# Mutations in a minibinder against a DUF952 protein

The target is a DUF952 domain-containing protein from Bacteroidota.

Target sequence: MESDFIYHVTTPEKWAEAQTKGQFEADSLVTEGFIHCSTEAQVAGVLERYYQGQTGLIKLKIEKSKVERPLIFELAGSIDEVFPHIHGAINLDAIVDVTPI

Starting minibinder, 79 residues: MFVINDGDLRVELVIVYQWKDEYYASFRLFHNGKKHAFYARFTADGDVLSLSGELPEALRKRAKRIARRLLRQYLAANQ

A model of the two together, with the target as the first chain:
């Protein structure tokens, strides 16, 4: 049974911006056309590969069924692993929890 | 499975997702023993709107052309 949730690692600053704007955006929307997300099991690997040495990070818990833009599980580059990608800004009502990492 | 071999490139269509009047598709590209994942967004008619992902710059034009061909094959088979 697949989990109802996916996750996005970000900063308190980006989360605060989202609340002002009314939707969550990440820099990858501009550069790649989608926001990188993870299953719960994938979060540790993301932190190890991309966030080594960083503190103050937060994890957005996203309810898959509430996401309005296309949520597509797609291959991610050289690691040949499937990751959830959201092809657009994330509507805030899909973000159901915010926790420190 | 939808696949095109074009010289030294092999490109596989992996996923097609329709949202409103557009298609979002993922591809795997094999070149010189390396794999690349890339993504494209298309009009309803199968024309490329955007291309992103891990593509060597030298391969982008070829990958775009092949991606368009693959999506059109997919649409023909599913309509």
């Amino acid at each position: 049974m697949e989990s109802d949730f996916i996750y996005h690692v970000t900063t308190p600053e980006k989360w605060a911006e989202a609340q002002t704007k009314g939707q969550f955006e990440a820099d990858s929307l501009v550069t790649e056309g989608f926001i990188h997300c993870s299953t719960e099991a994938q979060v540790a690997g993301v932190l190890e590969r991309y966030y080594q040495g960083q503190t103050g990070l937060i994890k957005l818990k996203i309810e898959k069924s509430k996401v309005e833009r296309p949520l597509i599980f797609e291959l991610a580059g050289s690691i040949d692993e499937v990751f959830p990608h959201i092809h657009g800004a994330i509507n805030l009502d899909a973000i159901v929890d915010v926790t420190p990492i | 499975m939808f696949v095109i071999n074009d010289g030294d490139l092999r490109v596989e269509l992996v996923i097609v997702y329709q949202w409103k009047d557009e298609y979002y598709a993922s591809f795997r590209l094999f070149h010189n023993g390396k794999k690349h994942a890339f993504y494209a967004r298309f009009t309803a008619d199968g024309d490329v709107l955007s291309l992103s992902g891990e593509l060597p710059e030298a391969l982008r034009k070829r990958a775009k052309r092949i991606a368009r061909r693959l999506l059109r094959q997919y649409l023909a088979a599913n309509q």

The site centers on the target's strand from L71 to L75, which mixes hydrophobic side chains with acidic E74. Around it lie target D80 and V82 and loop residues including F34, R69, P70 and H87. The binder meets this surface with its own strands. All structures and binding outcomes here are computed, not measured.

## Y to E at position 17

Predicted binding goes up with Y to E at position 17. On the binder's second strand, tyrosine lies against target P70 and I72, whereas glutamate meets I72 and F73. Binder I15 also reaches target F73, while binder Y39 leaves target E74, suggesting a shift in seating. The mutation is kept.

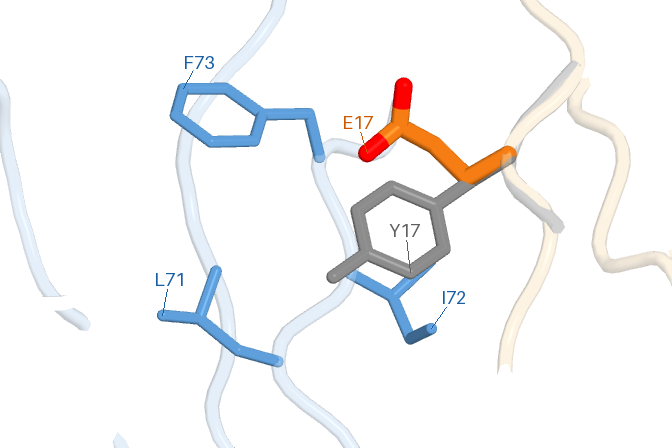
Y to E at position 17 near target L71, I72 and F73 (blue), with the old side chain gray, the new one orange and the old binder overlaid on the new pose. The close-ups each come from a single predicted structure, whose polar contacts are dashed; the description keeps to bonds found in a majority of the models.

## F to R at position 27

Swapped into the best design so far, F to R at position 27 impairs modelled binding. Either third-strand side chain only grazes target L75, so the contacts do not explain the loss.

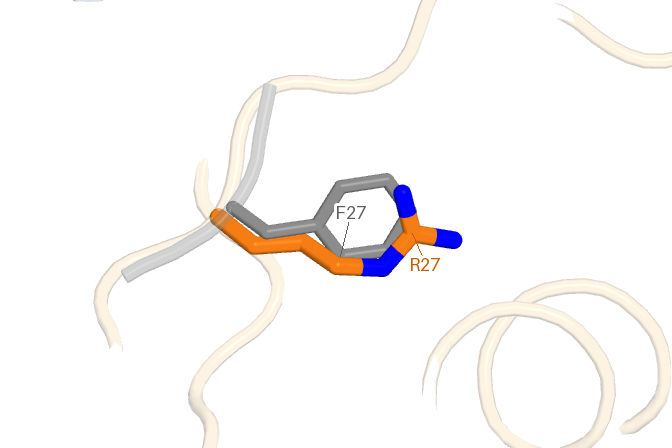
F to R at position 27, with no target residue near enough to draw.

## E to W at position 17, Y to R at position 39

The predicted effect of E to W at position 17 with Y to R at position 39 is favorable. Tryptophan keeps target I72 and F73 and hydrogen-bonds to the L71 backbone. On the fourth strand, arginine trades tyrosine's contacts with target L75 for packing and a salt bridge with E74. Both carry forward, though neither can be credited alone.

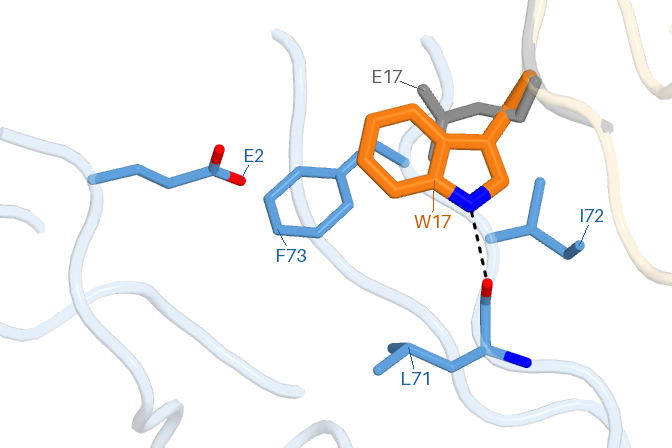
E to W at position 17 beside target L71, I72 and F73.

## F to I at position 27, R to S at position 39

Computed binding falls sharply with F to I at position 27 and R to S at position 39. Position 27 still just brushes target L75. Serine hydrogen-bonds to target E74 but lacks arginine's packing and salt bridge, plausibly the costlier change.

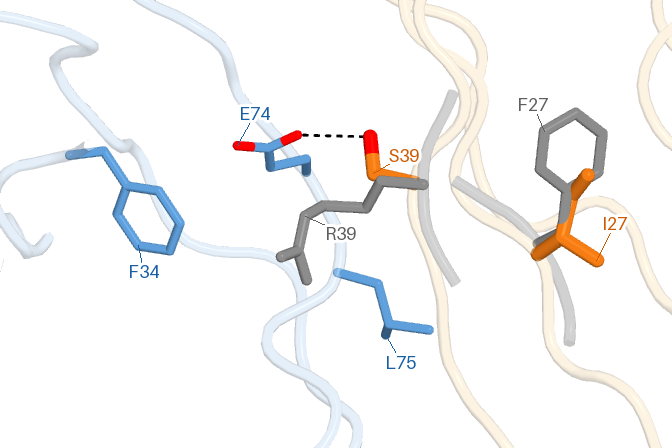
R to S at position 39 and F to I at position 27, with target F34, E74 and L75.

## S to R at position 26, R to Y at position 28

Introducing S to R at position 26 and R to Y at position 28 severely impairs predicted binding. The binder can no longer be placed reliably. On its third strand, serine hydrogen-bonds to the target's L75 backbone and arginine pairs with target D80, so crowding or a lost charge pair could be responsible.

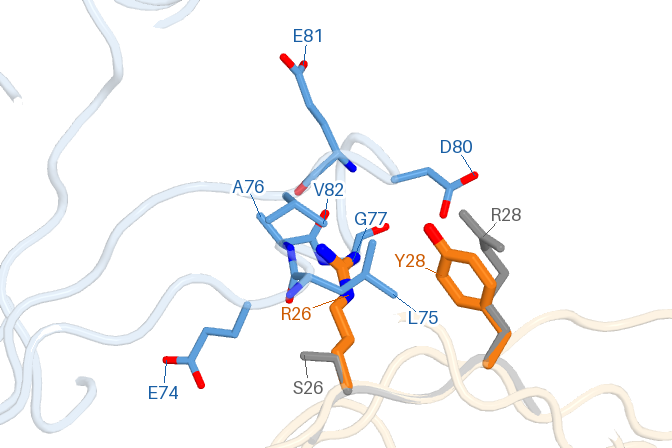
S to R at position 26 and R to Y at position 28, overlaid on the earlier pose near target L75 and D80.

## W to F at position 17

The modelled effect of W to F at position 17 is detrimental. Phenylalanine still touches target I72 and F73 but has no ring NH to donate to the L71 backbone. That may explain the decline, along with binder I15 losing target F73.

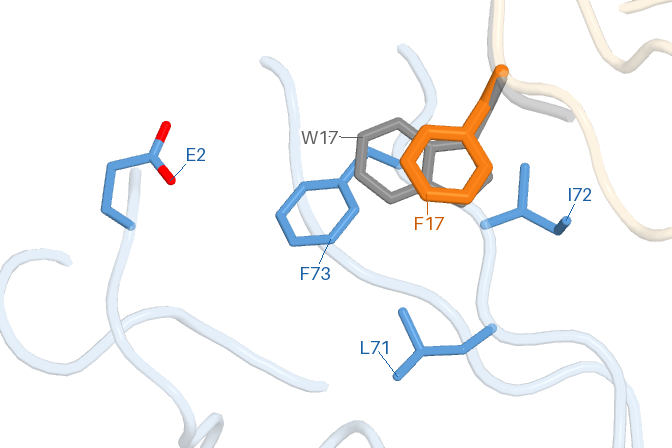
W to F at position 17 beside target L71, I72 and F73.

## L to I at position 9

Predicted binding stays about level with L to I at position 9. Neither second-strand side chain engages the target consistently, and leucine stays.

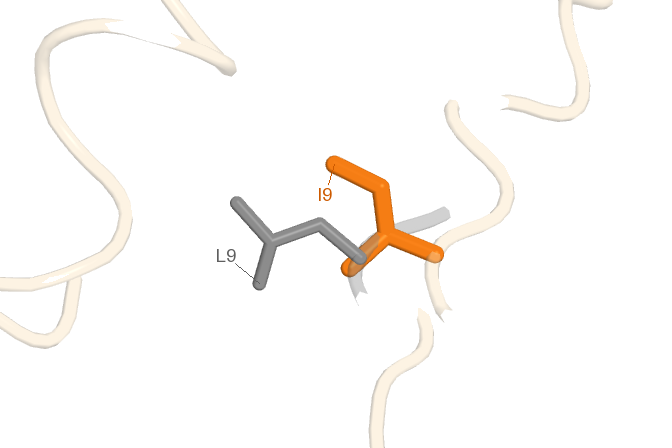
L to I at position 9, with no target residue within drawing range.

## V to I at position 14, R to E at position 39

Together, V to I at position 14 and R to E at position 39 greatly weaken expected binding. No dependable arrangement emerges. Valine rests on target L75 and arginine pairs with target E74, so repulsion between glutamates is plausible, though isoleucine's bulk may contribute.

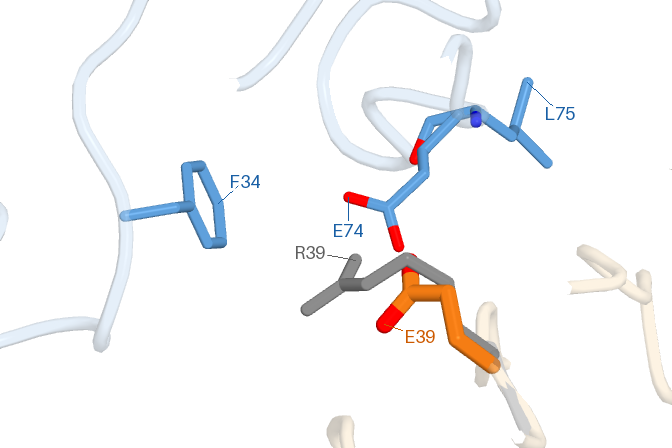
R to E at position 39 near target F34, E74 and L75.

## W to E at position 17, R to E at position 69

The computed effect of W to E at position 17 with R to E at position 69 is favorable. Binder E17 retains target I72 and F73, and its hydrogen bond goes to the F73 backbone instead of L71. Binder Y24 gains target H87, and binder R39 gains target F34 while losing its salt bridge to E74. Position 69, on the binder's helix, makes no lasting contact either way, but an indirect contribution is possible. Both mutations are kept.

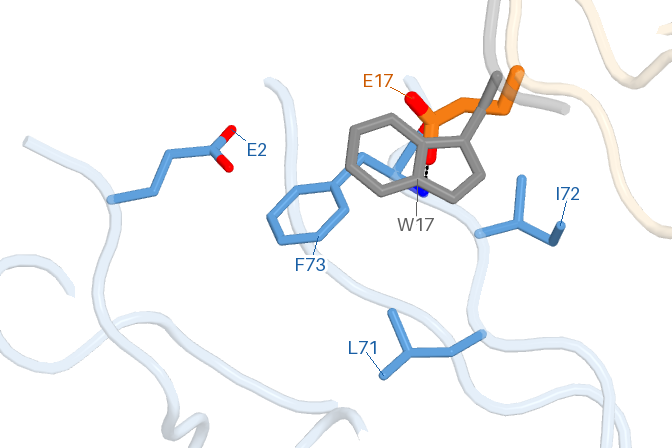
W to E at position 17 beside target L71, I72 and F73.

## R to F at position 39

Predicted binding drops steeply with R to F at position 39. The ring keeps target F34 and E74 and adds H85, but loses the hydrogen bond arginine now makes to the L75 backbone. Packing apparently cannot replace arginine's polar chemistry.

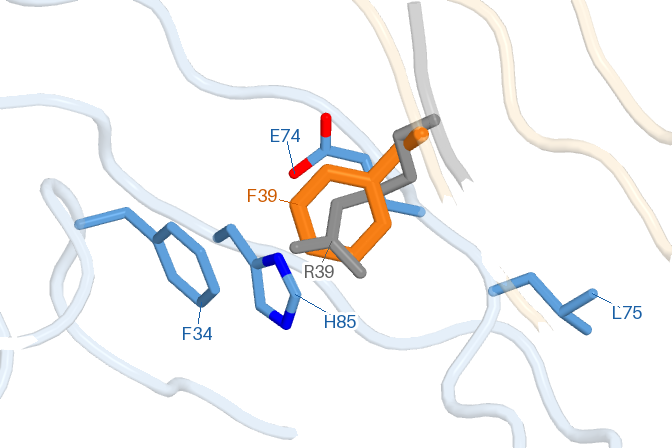
R to F at position 39 among target F34, E74, L75 and H85.

## E to V at position 17, R to W at position 39

Placed in the best design so far, E to V at position 17 and R to W at position 39 badly impair modelled binding. The docking becomes uncertain. Both original residues hydrogen-bond to the target backbone, at F73 and L75, so two anchors may be lost at once.

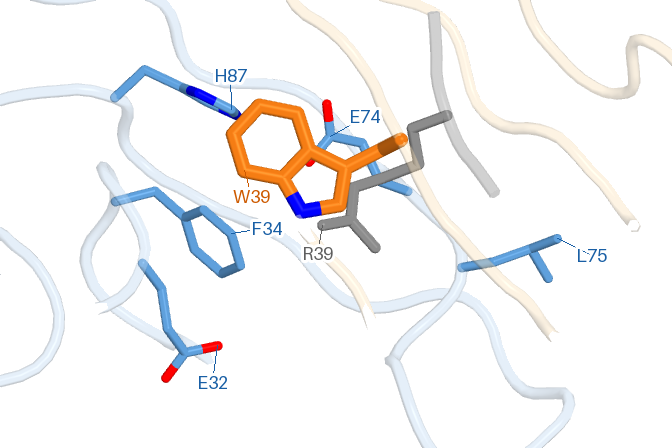
R to W at position 39 near target F34, E74, L75 and H87.

## I to W at position 15, W to M at position 19

The predicted effect of I to W at position 15 with W to M at position 19 is strongly detrimental. No convincing complex forms. Binder I15 fits against target F73 and V82, where tryptophan may be too large. Binder W19 spans target R69 through I72, which methionine may cover poorly.

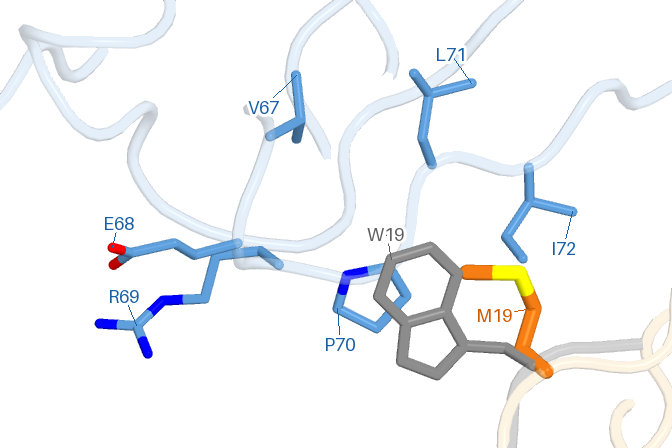
W to M at position 19, overlaid on the earlier pose beside target V67 through I72.

## E to Y at position 17, W to R at position 19

Expected binding plunges with E to Y at position 17 and W to R at position 19. The binder's placement is unresolved. The pair removes the glutamate bonded to target F73 and substitutes a positive charge for the ring against target R69; either could hurt.

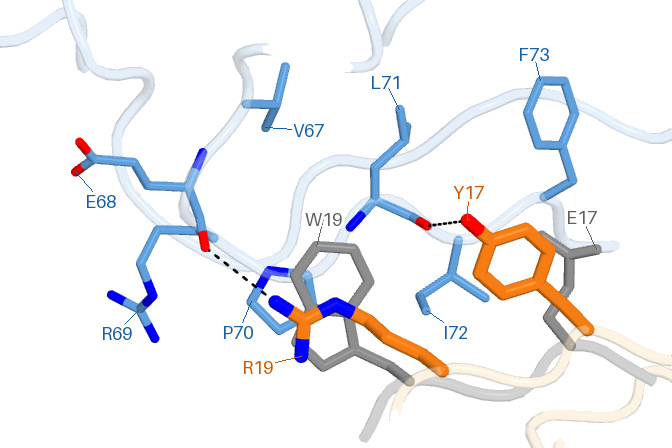
W to R at position 19 and E to Y at position 17 along target V67 through F73.

## S to Q at position 26, R to K at position 39

Swapping in S to Q at position 26 and R to K at position 39 greatly impairs predicted binding. Glutamine preserves serine's contacts with target L75 and adds E74. Lysine forms a salt bridge with target E74 but loses F34 and the L75 backbone. Binder E17's hydrogen bond, Y24's contact with target H87 and K35's salt bridge also disappear. Charge alone may not suffice at position 39, though glutamine could share the blame.

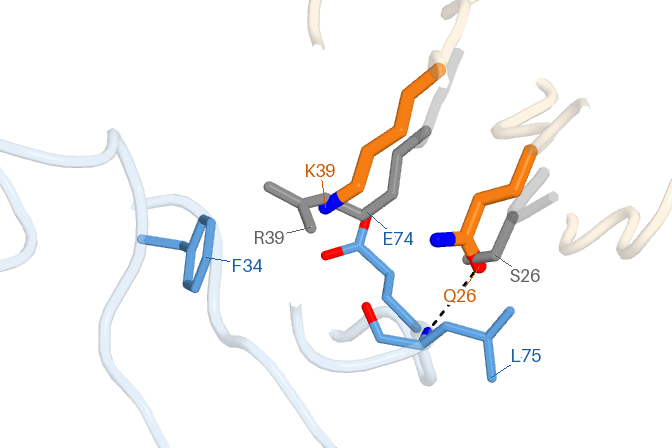
S to Q at position 26 and R to K at position 39, with target F34, E74 and L75.

## E to K at position 17, A to V at position 37

The modelled effect of E to K at position 17 with A to V at position 37 is unfavorable. Lysine holds target I72 but releases F73, while valine, on the fourth strand, holds target L75 but releases G77. Either loss could matter.

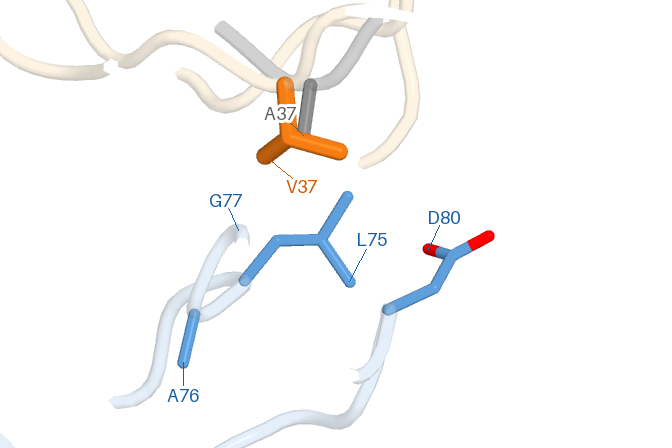
A to V at position 37 near target L75, A76, G77 and D80.

## R to E at position 39

Computed binding goes far down with R to E at position 39. Glutamate touches only target E74, giving up F34 and the L75 backbone, and binder E17 loses its hydrogen bond too. Like charges probably unsettle the wider interface.

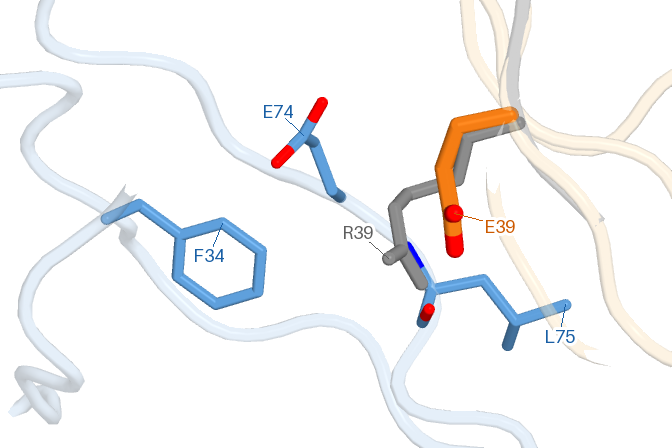
R to E at position 39 beside target F34, E74 and L75.

## V to L at position 14

Introducing V to L at position 14 sharply weakens predicted binding. Valine sits against target L75, which leucine hardly reaches despite being larger. A compact, beta-branched side chain seems to suit this second-strand position.

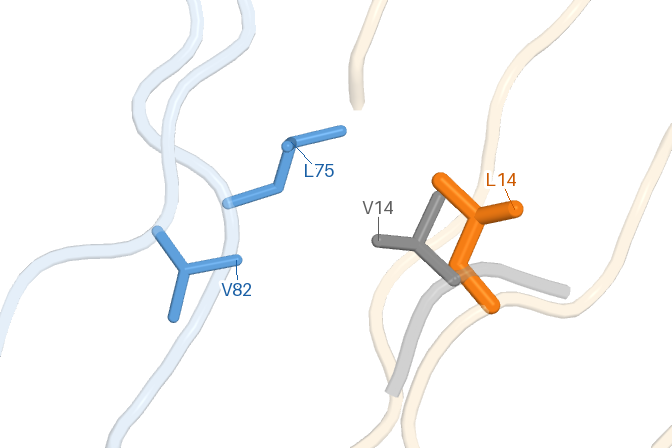
V to L at position 14 near target L75 and V82.

## E to P at position 57

The predicted effect of E to P at position 57 is essentially neutral. This helical position has no persistent target contact with either residue, and glutamate is retained.

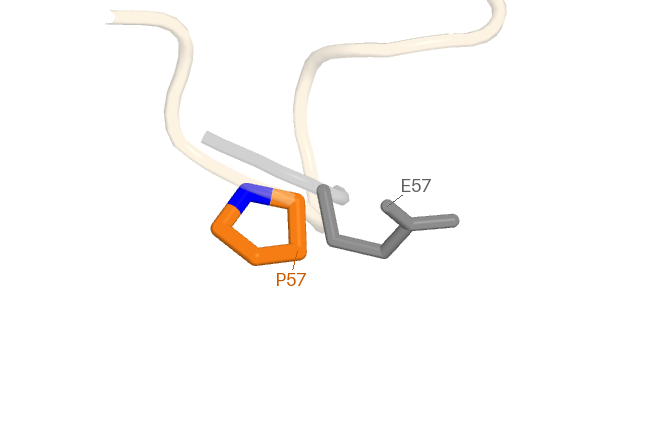
E to P at position 57, with no target residue close enough to show.

## E to F at position 17

Modelled binding falls a long way with E to F at position 17. Contact with target I72 and F73 survives, but the hydrogen bond to the F73 backbone does not, which suggests that this position needs more than packing.

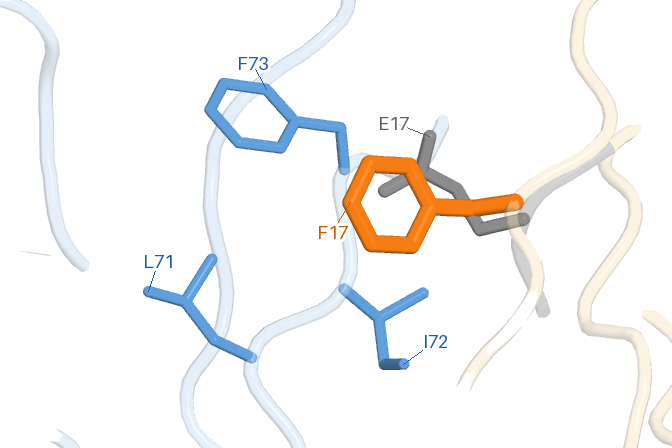
E to F at position 17 beside target L71, I72 and F73.

## What the target wants from a binder

The best design overall carries Y to E at position 17, Y to R at position 39 and R to E at position 69. Its interface is confidently modelled, and its predicted binding is far better than the starting design's.

Final sequence: MFVINDGDLRVELVIVEQWKDEYYASFRLFHNGKKHAFRARFTADGDVLSLSGELPEALRKRAKRIARELLRQYLAANQ

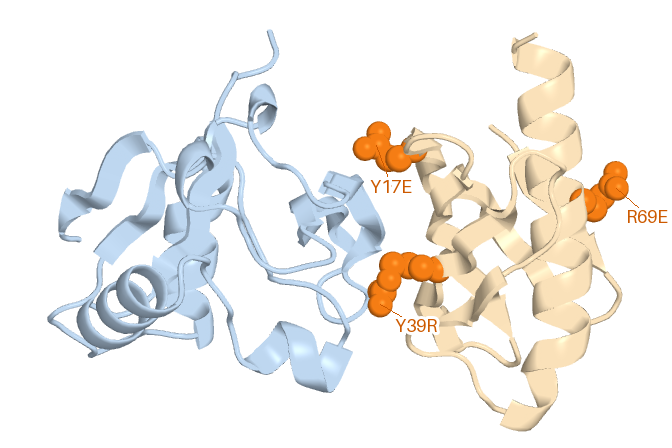
The final complex, with the target pale blue, the binder pale orange and side chains that differ from the start as orange spheres.

The predictions favor a binder that covers the target's L71 to L75 strand and hydrogen-bonds to its backbone. At binder position 39 they prefer arginine, which lies against target F34 and E74 while bonding to L75. At position 17 they prefer glutamate, which covers target I72 and F73 while bonding to F73. Valine suits position 14, against target L75.

Binder I15, W19 and Y24 supply further packing, small S26 and A37 sit against target L75, and positive R28 and K35 pair with target D80. These preferences are less certain, since those positions change only in pairs or not at all.

The predictions argue against glutamate or phenylalanine at binder position 39, phenylalanine or tyrosine at 17, leucine at 14 and arginine at 27. In particular, they disfavor trading a hydrogen bond to the target's backbone for hydrophobic contact alone.